Scientist: The target is a tetratricopeptide repeat domain protein from Cytophagales, and the binder is an antibody Fv.

Target: MTTLTNPSYIKNNIMKNNKAKLSRSHQAIILMQQAKQLFESNNYNEAIQYYTRVIDLGTTLNNLAYTLYMRGCTYEAVGNIEEACIDWNEAQKLNIVHSLGVDFVEEALSKYQVN

Starting design: VH: QVQLQESGPGLVKPSETLSLTCTVSGGLISNPNNVWGWIRQPPGKGLEWIGSIGSGGRTNYNPSLKSRVTISVDTSKNQFSLKMNSMTAADTAVYYCARLEPGLSDTDFDVSGLFIVYWGQGTLVTVSS VL: QSALTQPPSVSGAPGQRVAISCTGSSANIGSGNSVHWYQQLPRTAPKLLIYGSNTRPSGVPDRFSGSQSGTSASLVITGLQPEDEADYFCQSSGDDRTGAVFGTGTKVTVL

Computed backbone of the complex, before any changes:
Amino acid sequence: MTTLTNPSYIKNNIMKNNKAKLSRSHQAIILMQQAKQLFESNNYNEAIQYYTRVIDLGTTLNNLAYTLYMRGCTYEAVGNIEEACIDWNEAQKLNIVHSLGVDFVEEALSKYQVN
Amino acid sequence: QVQLQESGPGLVKPSETLSLTCTVSGGLISNPNNVWGWIRQPPGKGLEWIGSIGSGGRTNYNPSLKSRVTISVDTSKNQFSLKMNSMTAADTAVYYCARLEPGLSDTDFDVSGLFIVYWGQGTLVTVSS
Amino acid sequence: QSALTQPPSVSGAPGQRVAISCTGSSANIGSGNSVHWYQQLPRTAPKLLIYGSNTRPSGVPDRFSGSQSGTSASLVITGLQPEDEADYFCQSSGDDRTGAVFGTGTKVTVL
């Protein structure tokens, strides 16, 4: 009880949680950029590993949505269409549909829709 | 490193159709999350976005130009193209092709806009009789 | 979609600080649309300088910085160098968060 009611302890735990989140977000962007370089050099299996590390890291919803989209594209590049669609559907569920003039996730899923 | 090179006629007569091609080297045009675009700049003036095309073929055009613009991709040649109908003197400009990407910050993926990562060298198109 | 507003020109002596504003509306920059910056040296194509409002790509000196607040964004050049004399354009997305909308452009003169 003493440690939970100590104001210094409470403040330090809040500071650690905020610092950990910022560090995870910075690390996520670094990993995402490294994974993209691997993808562009056709190192798809390594790119999948780096994108998976971003997902496991626990980052912002925007970073997660982009990473699921790109891991889906990387699965597609190696012929794993089922895994690609799983990742793209998960990205779509995050409700971070981007108004970039091109909806990357919707565009990707449309390639494999059965009519 | 990705490089972009515009090709096409430098002179177009009024009312005719402009046709420009952008050849992409150092990367595949079909790579995902890349968007390919056309921008123009009248001499001594500012920049105007014409339109863009995603790797899956979805287009987005500047509403002021949409009725006369077509952008297309030829993946076998690693090229994308601009056609603009009904050219007038007001369309005289340097035309740039470009590669666009989704925005990123140092802590978050920013999805509110595309930015131009690579610009072509530009090609002057003059509309004159 | 109106162009984003920039001052037509700014000037400074070498070593000084200059700032370039880029003003949109509550519907675009004011809604959080990111602002990107391009440098266009004389008789050359534009080059990416800042993206995501405040991020420098590799190779851009740290004397260039960007920020965004309210309906405006700003590019700041500290330690102004003669080679910084160029046209600078901001760019964001439109009100519907699509497309590209450029600023009117700012000529930076190094005195």

How does it sit?

Colleague: Mostly through its heavy chain. I number each chain sequentially, marking binder residues H: or L: and leaving target residues bare. CDR-H1 lies against helical residues F39, Y69 and M70, while CDR-H2 reaches E107. CDR-H3 forms salt bridges with K36 and E40 and extends to the loops around T60 and L100. All structures and outcomes here are computed, not measured.

Scientist: Is a mutant with H:G54L, H:S112L and L:S93L a worse binder than the start?

Colleague: No, it is predicted to bind better and becomes the reference. In CDR-H2, H:L54 rests against F104 and E107, where glycine made no steady contact. L:L93 grazes S99, and H:L112 stays clear of the target. Covering F104 with a hydrophobic side chain plausibly helps, but the pose shifts too, and no mutation can take sole credit.

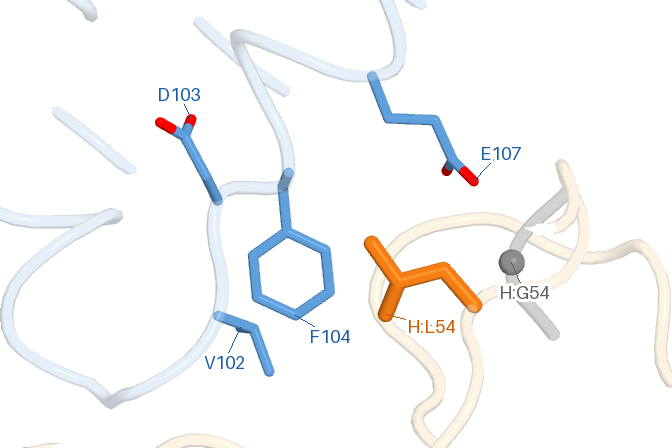
H:G54L near F104 and E107, with the old side chain gray, the new one orange and target residues blue. Dashes in these pictures mark polar contacts in a single prediction; some don't hold up in repeat predictions, and the text doesn't count them.

Scientist: How does L:R97G alter the interaction?

Colleague: The predicted interaction is diminished. This CDR-L3 arginine only brushes S99 and G101, yet with glycine no reliable pose emerges. Such light contacts hardly explain that; perhaps glycine loosens the loop.

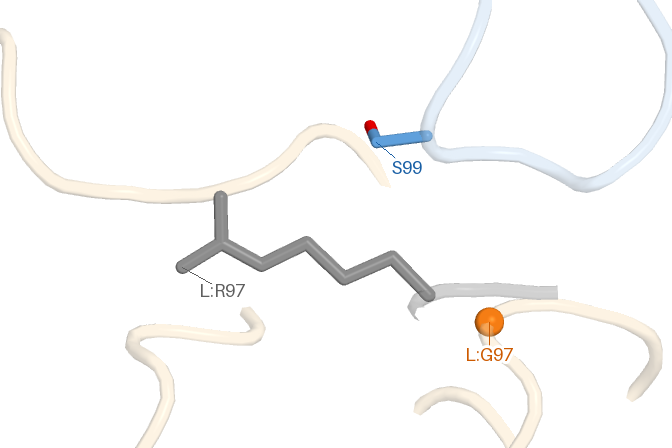
L:R97G beside target S99.

Scientist: Do H:L104A, H:D108M, H:G113K and L:R97V give the target a stronger partner?

Colleague: No, a far weaker one is predicted, with no dependable placement. In the reference's CDR-H3, H:L104 lies against M32 and Y66, H:D108 meets T60, and H:G113 skims L100. Alanine could give up hydrophobic contact and lysine could crowd the loop, but the four effects cannot be separated.

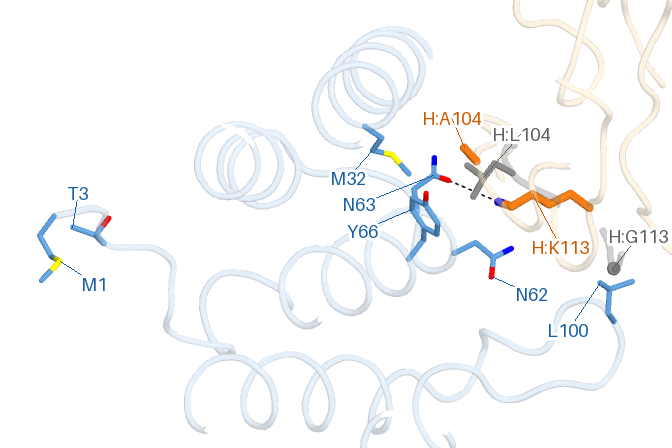
H:L104A and H:G113K, with target residues including M32, Y66 and L100.

Scientist: Tell me what H:P32F, H:G57M, H:L114F and H:Y118S do to affinity.

Colleague: They lower predicted affinity sharply, leaving the pose uncertain. H:P32 normally nestles among F39, Y69, M70 and C73, and the H:G57 backbone hydrogen-bonds to E107. H:L114 lightly meets L100 and V102, while H:Y118 has no steady contact. The three larger side chains may simply lack room.

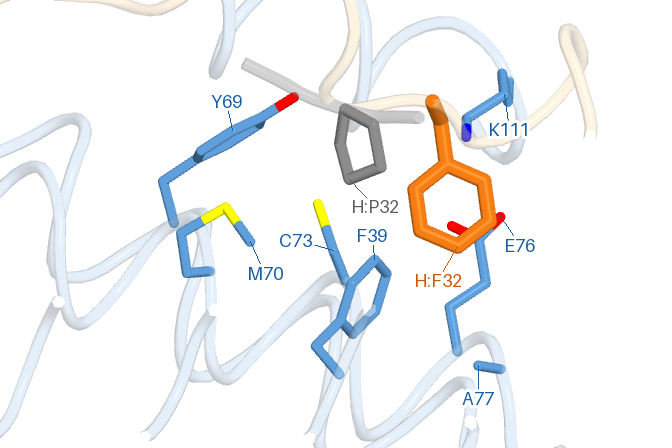
H:P32F with nearby F39, Y69, M70 and C73.

Scientist: Is binding diminished with H:L104M and H:D108R?

Colleague: Yes, predicted binding is diminished, with no trustworthy pose. Methionine stays hydrophobic but offers M32 and Y66 a different shape, while arginine reverses the charge beside T60. Either could be responsible.

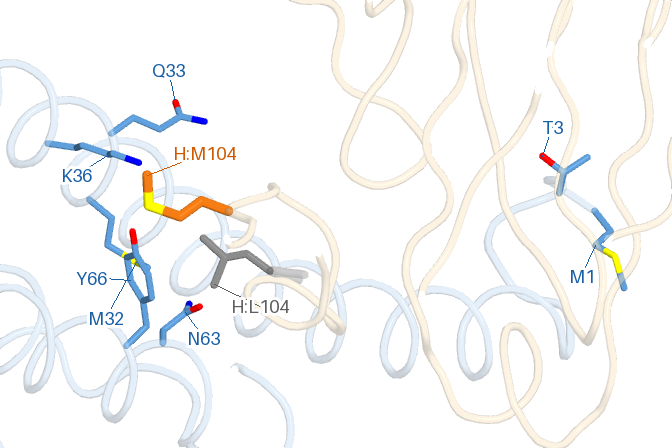
H:L104M with nearby M32, N63 and Y66.

Scientist: Is the mutant with H:N34D, H:F109H, H:F115Q and L:S58D worse than the reference?

Colleague: Yes, it is expected to bind worse. In CDR-H1, H:D34 turns a glancing contact with K36 into a salt bridge, and H:H109 just reaches N62. The other two positions touch nothing steadily, before or after. The pose moves, and H:R58 loses its salt bridge to E106. A new charge pair evidently need not outweigh changes elsewhere.

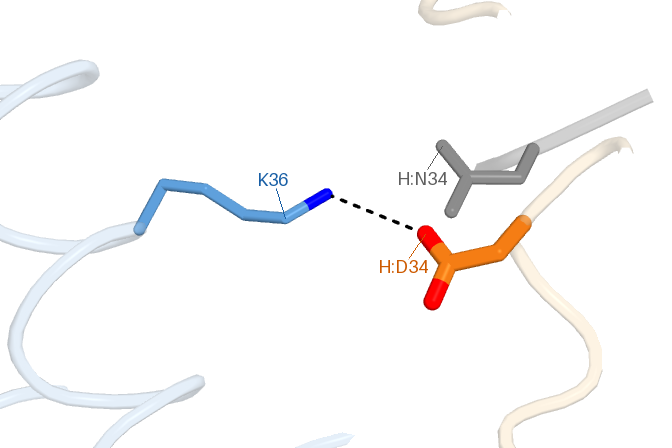
H:N34D beside target K36.

Scientist: How do H:L54S, H:D106E and L:R97Y alter the interaction?

Colleague: They diminish it in the prediction. H:S54 meets V102 but gives up leucine's contacts with F104 and E107, and L:Y97 loses touch with the target. H:E106 keeps the hydrogen bonds to S25 and H26 and now lies against I29. The H:R58 bridge to E106 also goes, so several losses could contribute.

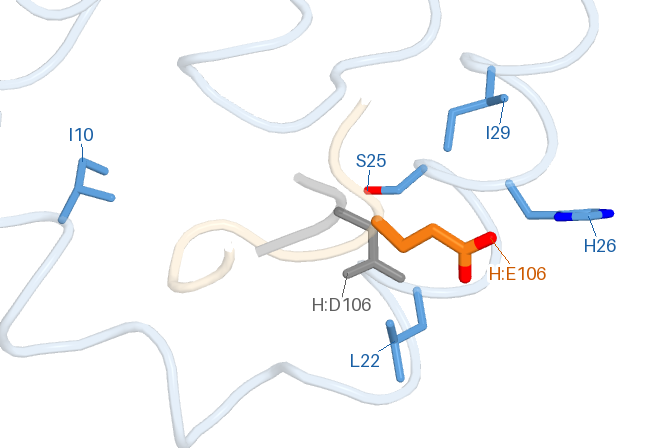
H:D106E near S25, H26 and I29.

Scientist: Does H:N34Y give the target a stronger partner?

Colleague: Yes, a far stronger one by prediction, and it becomes the reference. Asparagine only grazed K36; tyrosine lies along K36 and E40 and hydrogen-bonds to E40. Its ring probably covers their aliphatic stems while its hydroxyl reaches the carboxylate, which the short aspartate could not do. The gain comes despite H:N33 losing packing with Y66 and H:D106 its bond to H26.

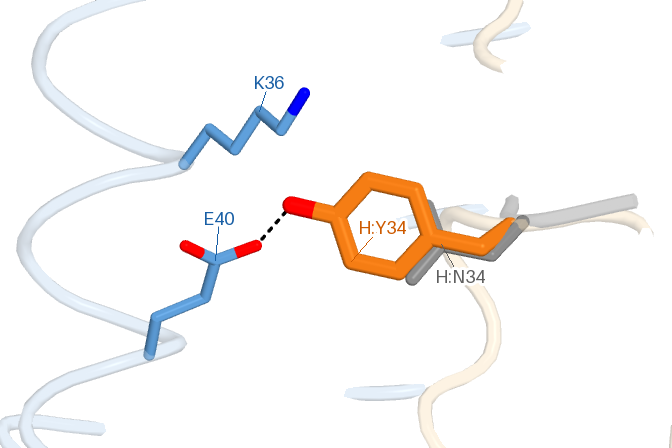
H:N34Y beside K36 and E40.

Scientist: What does H:D110K do to affinity?

Colleague: It leaves predicted affinity about unchanged, so the reference stays. Both side chains merely skim N62, suggesting that charge matters little at this CDR-H3 position.

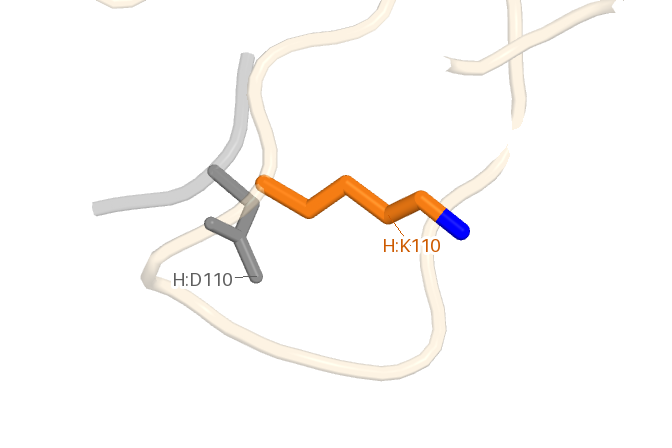
H:D110K, with no target residue close enough to be drawn.

Scientist: Is binding diminished with H:N33G and L:T98S?

Colleague: No, predicted binding is enhanced, and this is the new reference. H:N33 contacted K36 and M70 and hydrogen-bonded to Y66; glycine only brushes those, along with Y69 and F104. L:S98 drops a faint contact with G101. H:N31 gains contact with E40, while H:P32 loses a backbone bond to Y69. The contacts don't readily explain the gain, though glycine may let CDR-H1 settle more comfortably.

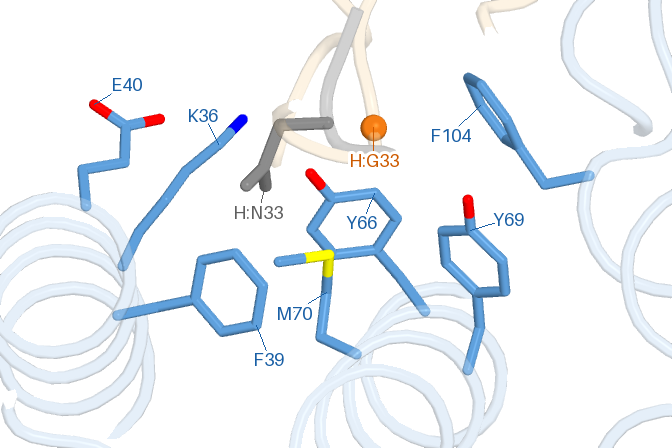
H:N33G near K36, Y66, Y69 and M70.

Scientist: Is the design a worse binder after H:G56I, H:R58V and H:G113R?

Colleague: Yes, far worse in the model. H:I56 trades a backbone hydrogen bond to E107 for packing. H:V58 loses arginine's backbone bond to E107 and its close contact with E106 and E107, and H:R113 no longer touches L100. As the pose shifts, H:G57 also loses its bond to E107. Nonpolar, branched side chains seem poorly suited to this acidic patch.

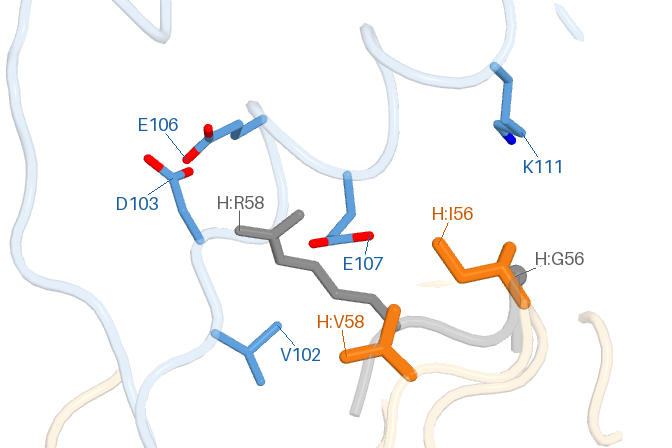
H:R58V and H:G56I near V102, E106 and E107.

Scientist: How do H:P32V, H:G57A, H:L114T and L:G99L alter the interaction?

Colleague: The modelled interaction is greatly diminished, and no pose is convincing. Valine removes the proline ring from beside F39 and Y69, and threonine is more polar next to L100 and V102. The two glycines, at E107 and G101, gain side chains. Both mutants altering H:P32, H:G57 and H:L114 fare badly, but neither singles out a cause.

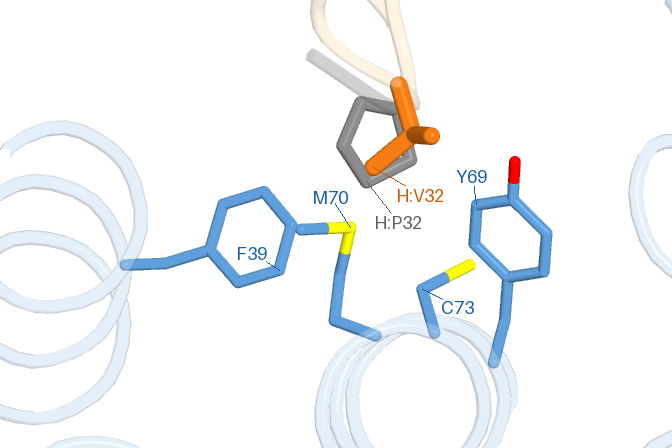
H:P32V with F39, Y69, M70 and C73.

Scientist: Do H:N31S, H:L54I, H:S105V and H:T107E make a stronger partner?

Colleague: No, the prediction is a weaker one. H:S31 hydrogen-bonds to E40, H:V105 keeps its backbone bond to N63, and H:E107 exchanges a light touch on T60 for a backbone bond to S25. H:I54 retains F104 and E107 but loses V102. The shifted pose breaks bonds from H:G57 and H:R58 to E107 and from H:D108 to L61, which may outweigh the additions.

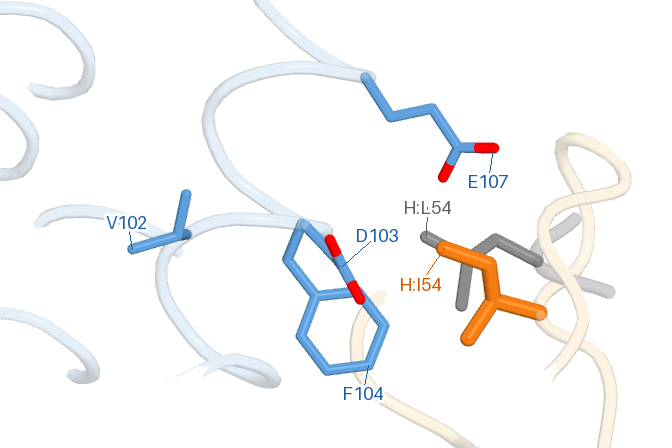
H:L54I near V102, F104 and E107.

Scientist: What do H:G33D and L:R97T do to affinity?

Colleague: They lower it greatly, by prediction. H:D33 gains a salt bridge to K36 and a hydrogen bond to Y66, but L:T97 loses arginine's light contacts with V97, H98, S99 and G101. The pose moves, separating H:P102 from Y66 and H:L104 from I29. Burying a carboxylate may be costly, though every mutant replacing L:R97 has also lost ground.

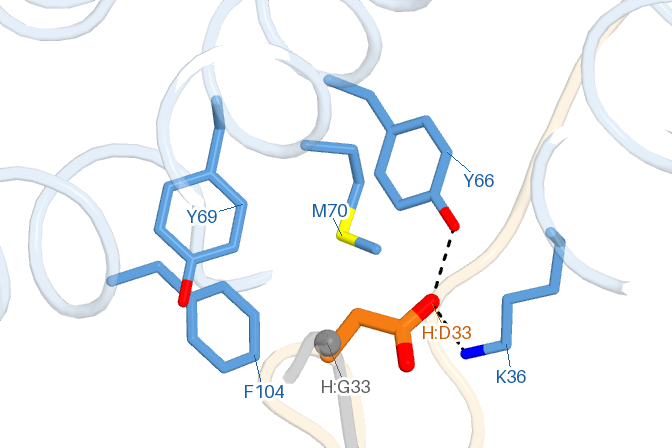
H:G33D near K36, Y66 and M70.

Scientist: Is binding diminished with H:G56S, H:T107V, H:I116L and L:G99S?

Colleague: No, it is predicted to be enhanced, and all four are kept. H:S56 hydrogen-bonds to E107 through its side chain, where glycine used its backbone. H:V107 still skims T60, H:L116 stays off the target, and L:S99 brushes L100 instead of G101. In the shifted pose, H:R58 forms a salt bridge with E107, H:G33 bonds to Y69, and framework H:W49 meets L100. These may offset the packing lost between H:L54 and F104, H:Y34 and K36, and H:P32 and M70.

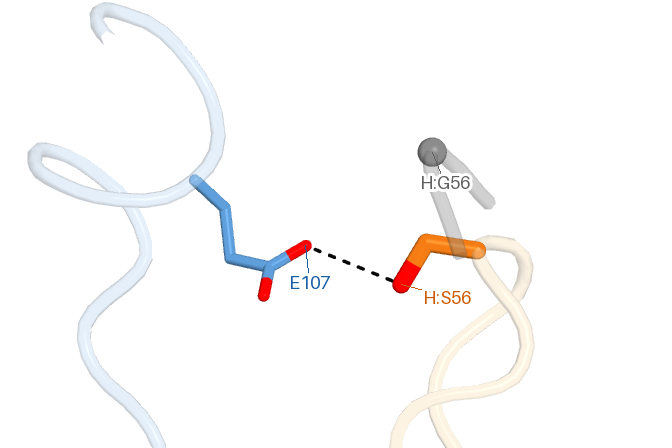
H:G56S beside target E107.

Scientist: Which design is best overall?

Colleague: That one. It has a confidently modelled interface and is predicted to bind far better than the start. It carries H:N33G, H:N34Y, H:G54L, H:G56S, H:T107V, H:S112L, H:I116L, L:S93L, L:T98S and L:G99S.

Final design: VH: QVQLQESGPGLVKPSETLSLTCTVSGGLISNPGYVWGWIRQPPGKGLEWIGSILSSGRTNYNPSLKSRVTISVDTSKNQFSLKMNSMTAADTAVYYCARLEPGLSDVDFDVLGLFLVYWGQGTLVTVSS VL: QSALTQPPSVSGAPGQRVAISCTGSSANIGSGNSVHWYQQLPRTAPKLLIYGSNTRPSGVPDRFSGSQSGTSASLVITGLQPEDEADYFCQSLGDDRSSAVFGTGTKVTVL

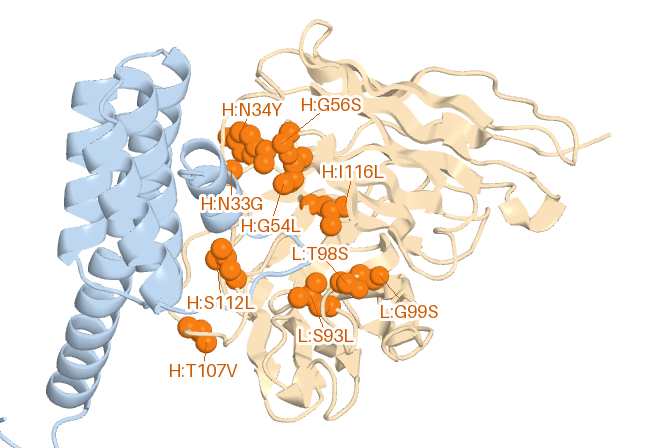
The final complex, with the target pale blue, the binder pale orange and side chains that differ from the start as orange spheres.

Scientist: So what does this target want from a binder?

Colleague: The predictions most clearly favor tyrosine at H:34, hydrogen-bonding to E40, and arginine over glycine at L:97, beside the V97 to L100 loop. Those are the two preferences that single mutations establish.

The rest is inferred from combined mutations and contacts. The helical face favors compact residues, with H:P32 against F39, Y69 and C73 and glycine at H:33, plus H:L104 against M32 and Y66. The hydrophobic stretch of L100, V102 and F104 is served by leucines at H:54, H:114 and L:93. Polar sites take matching partners: H:S56 and H:R58 for E107, H:E101 for K36, and H:D108 for the backbone of L61 and N62. H:110 tolerates either charge.

The predictions argue against adding side chains at H:G57 or H:G113, putting nonpolar branched residues at H:56 and H:58, and chasing a K36 salt bridge with aspartate at H:33 or H:34. They favor new contacts that leave the hydrogen bonding to E107 and the CDR-H3 packing in place.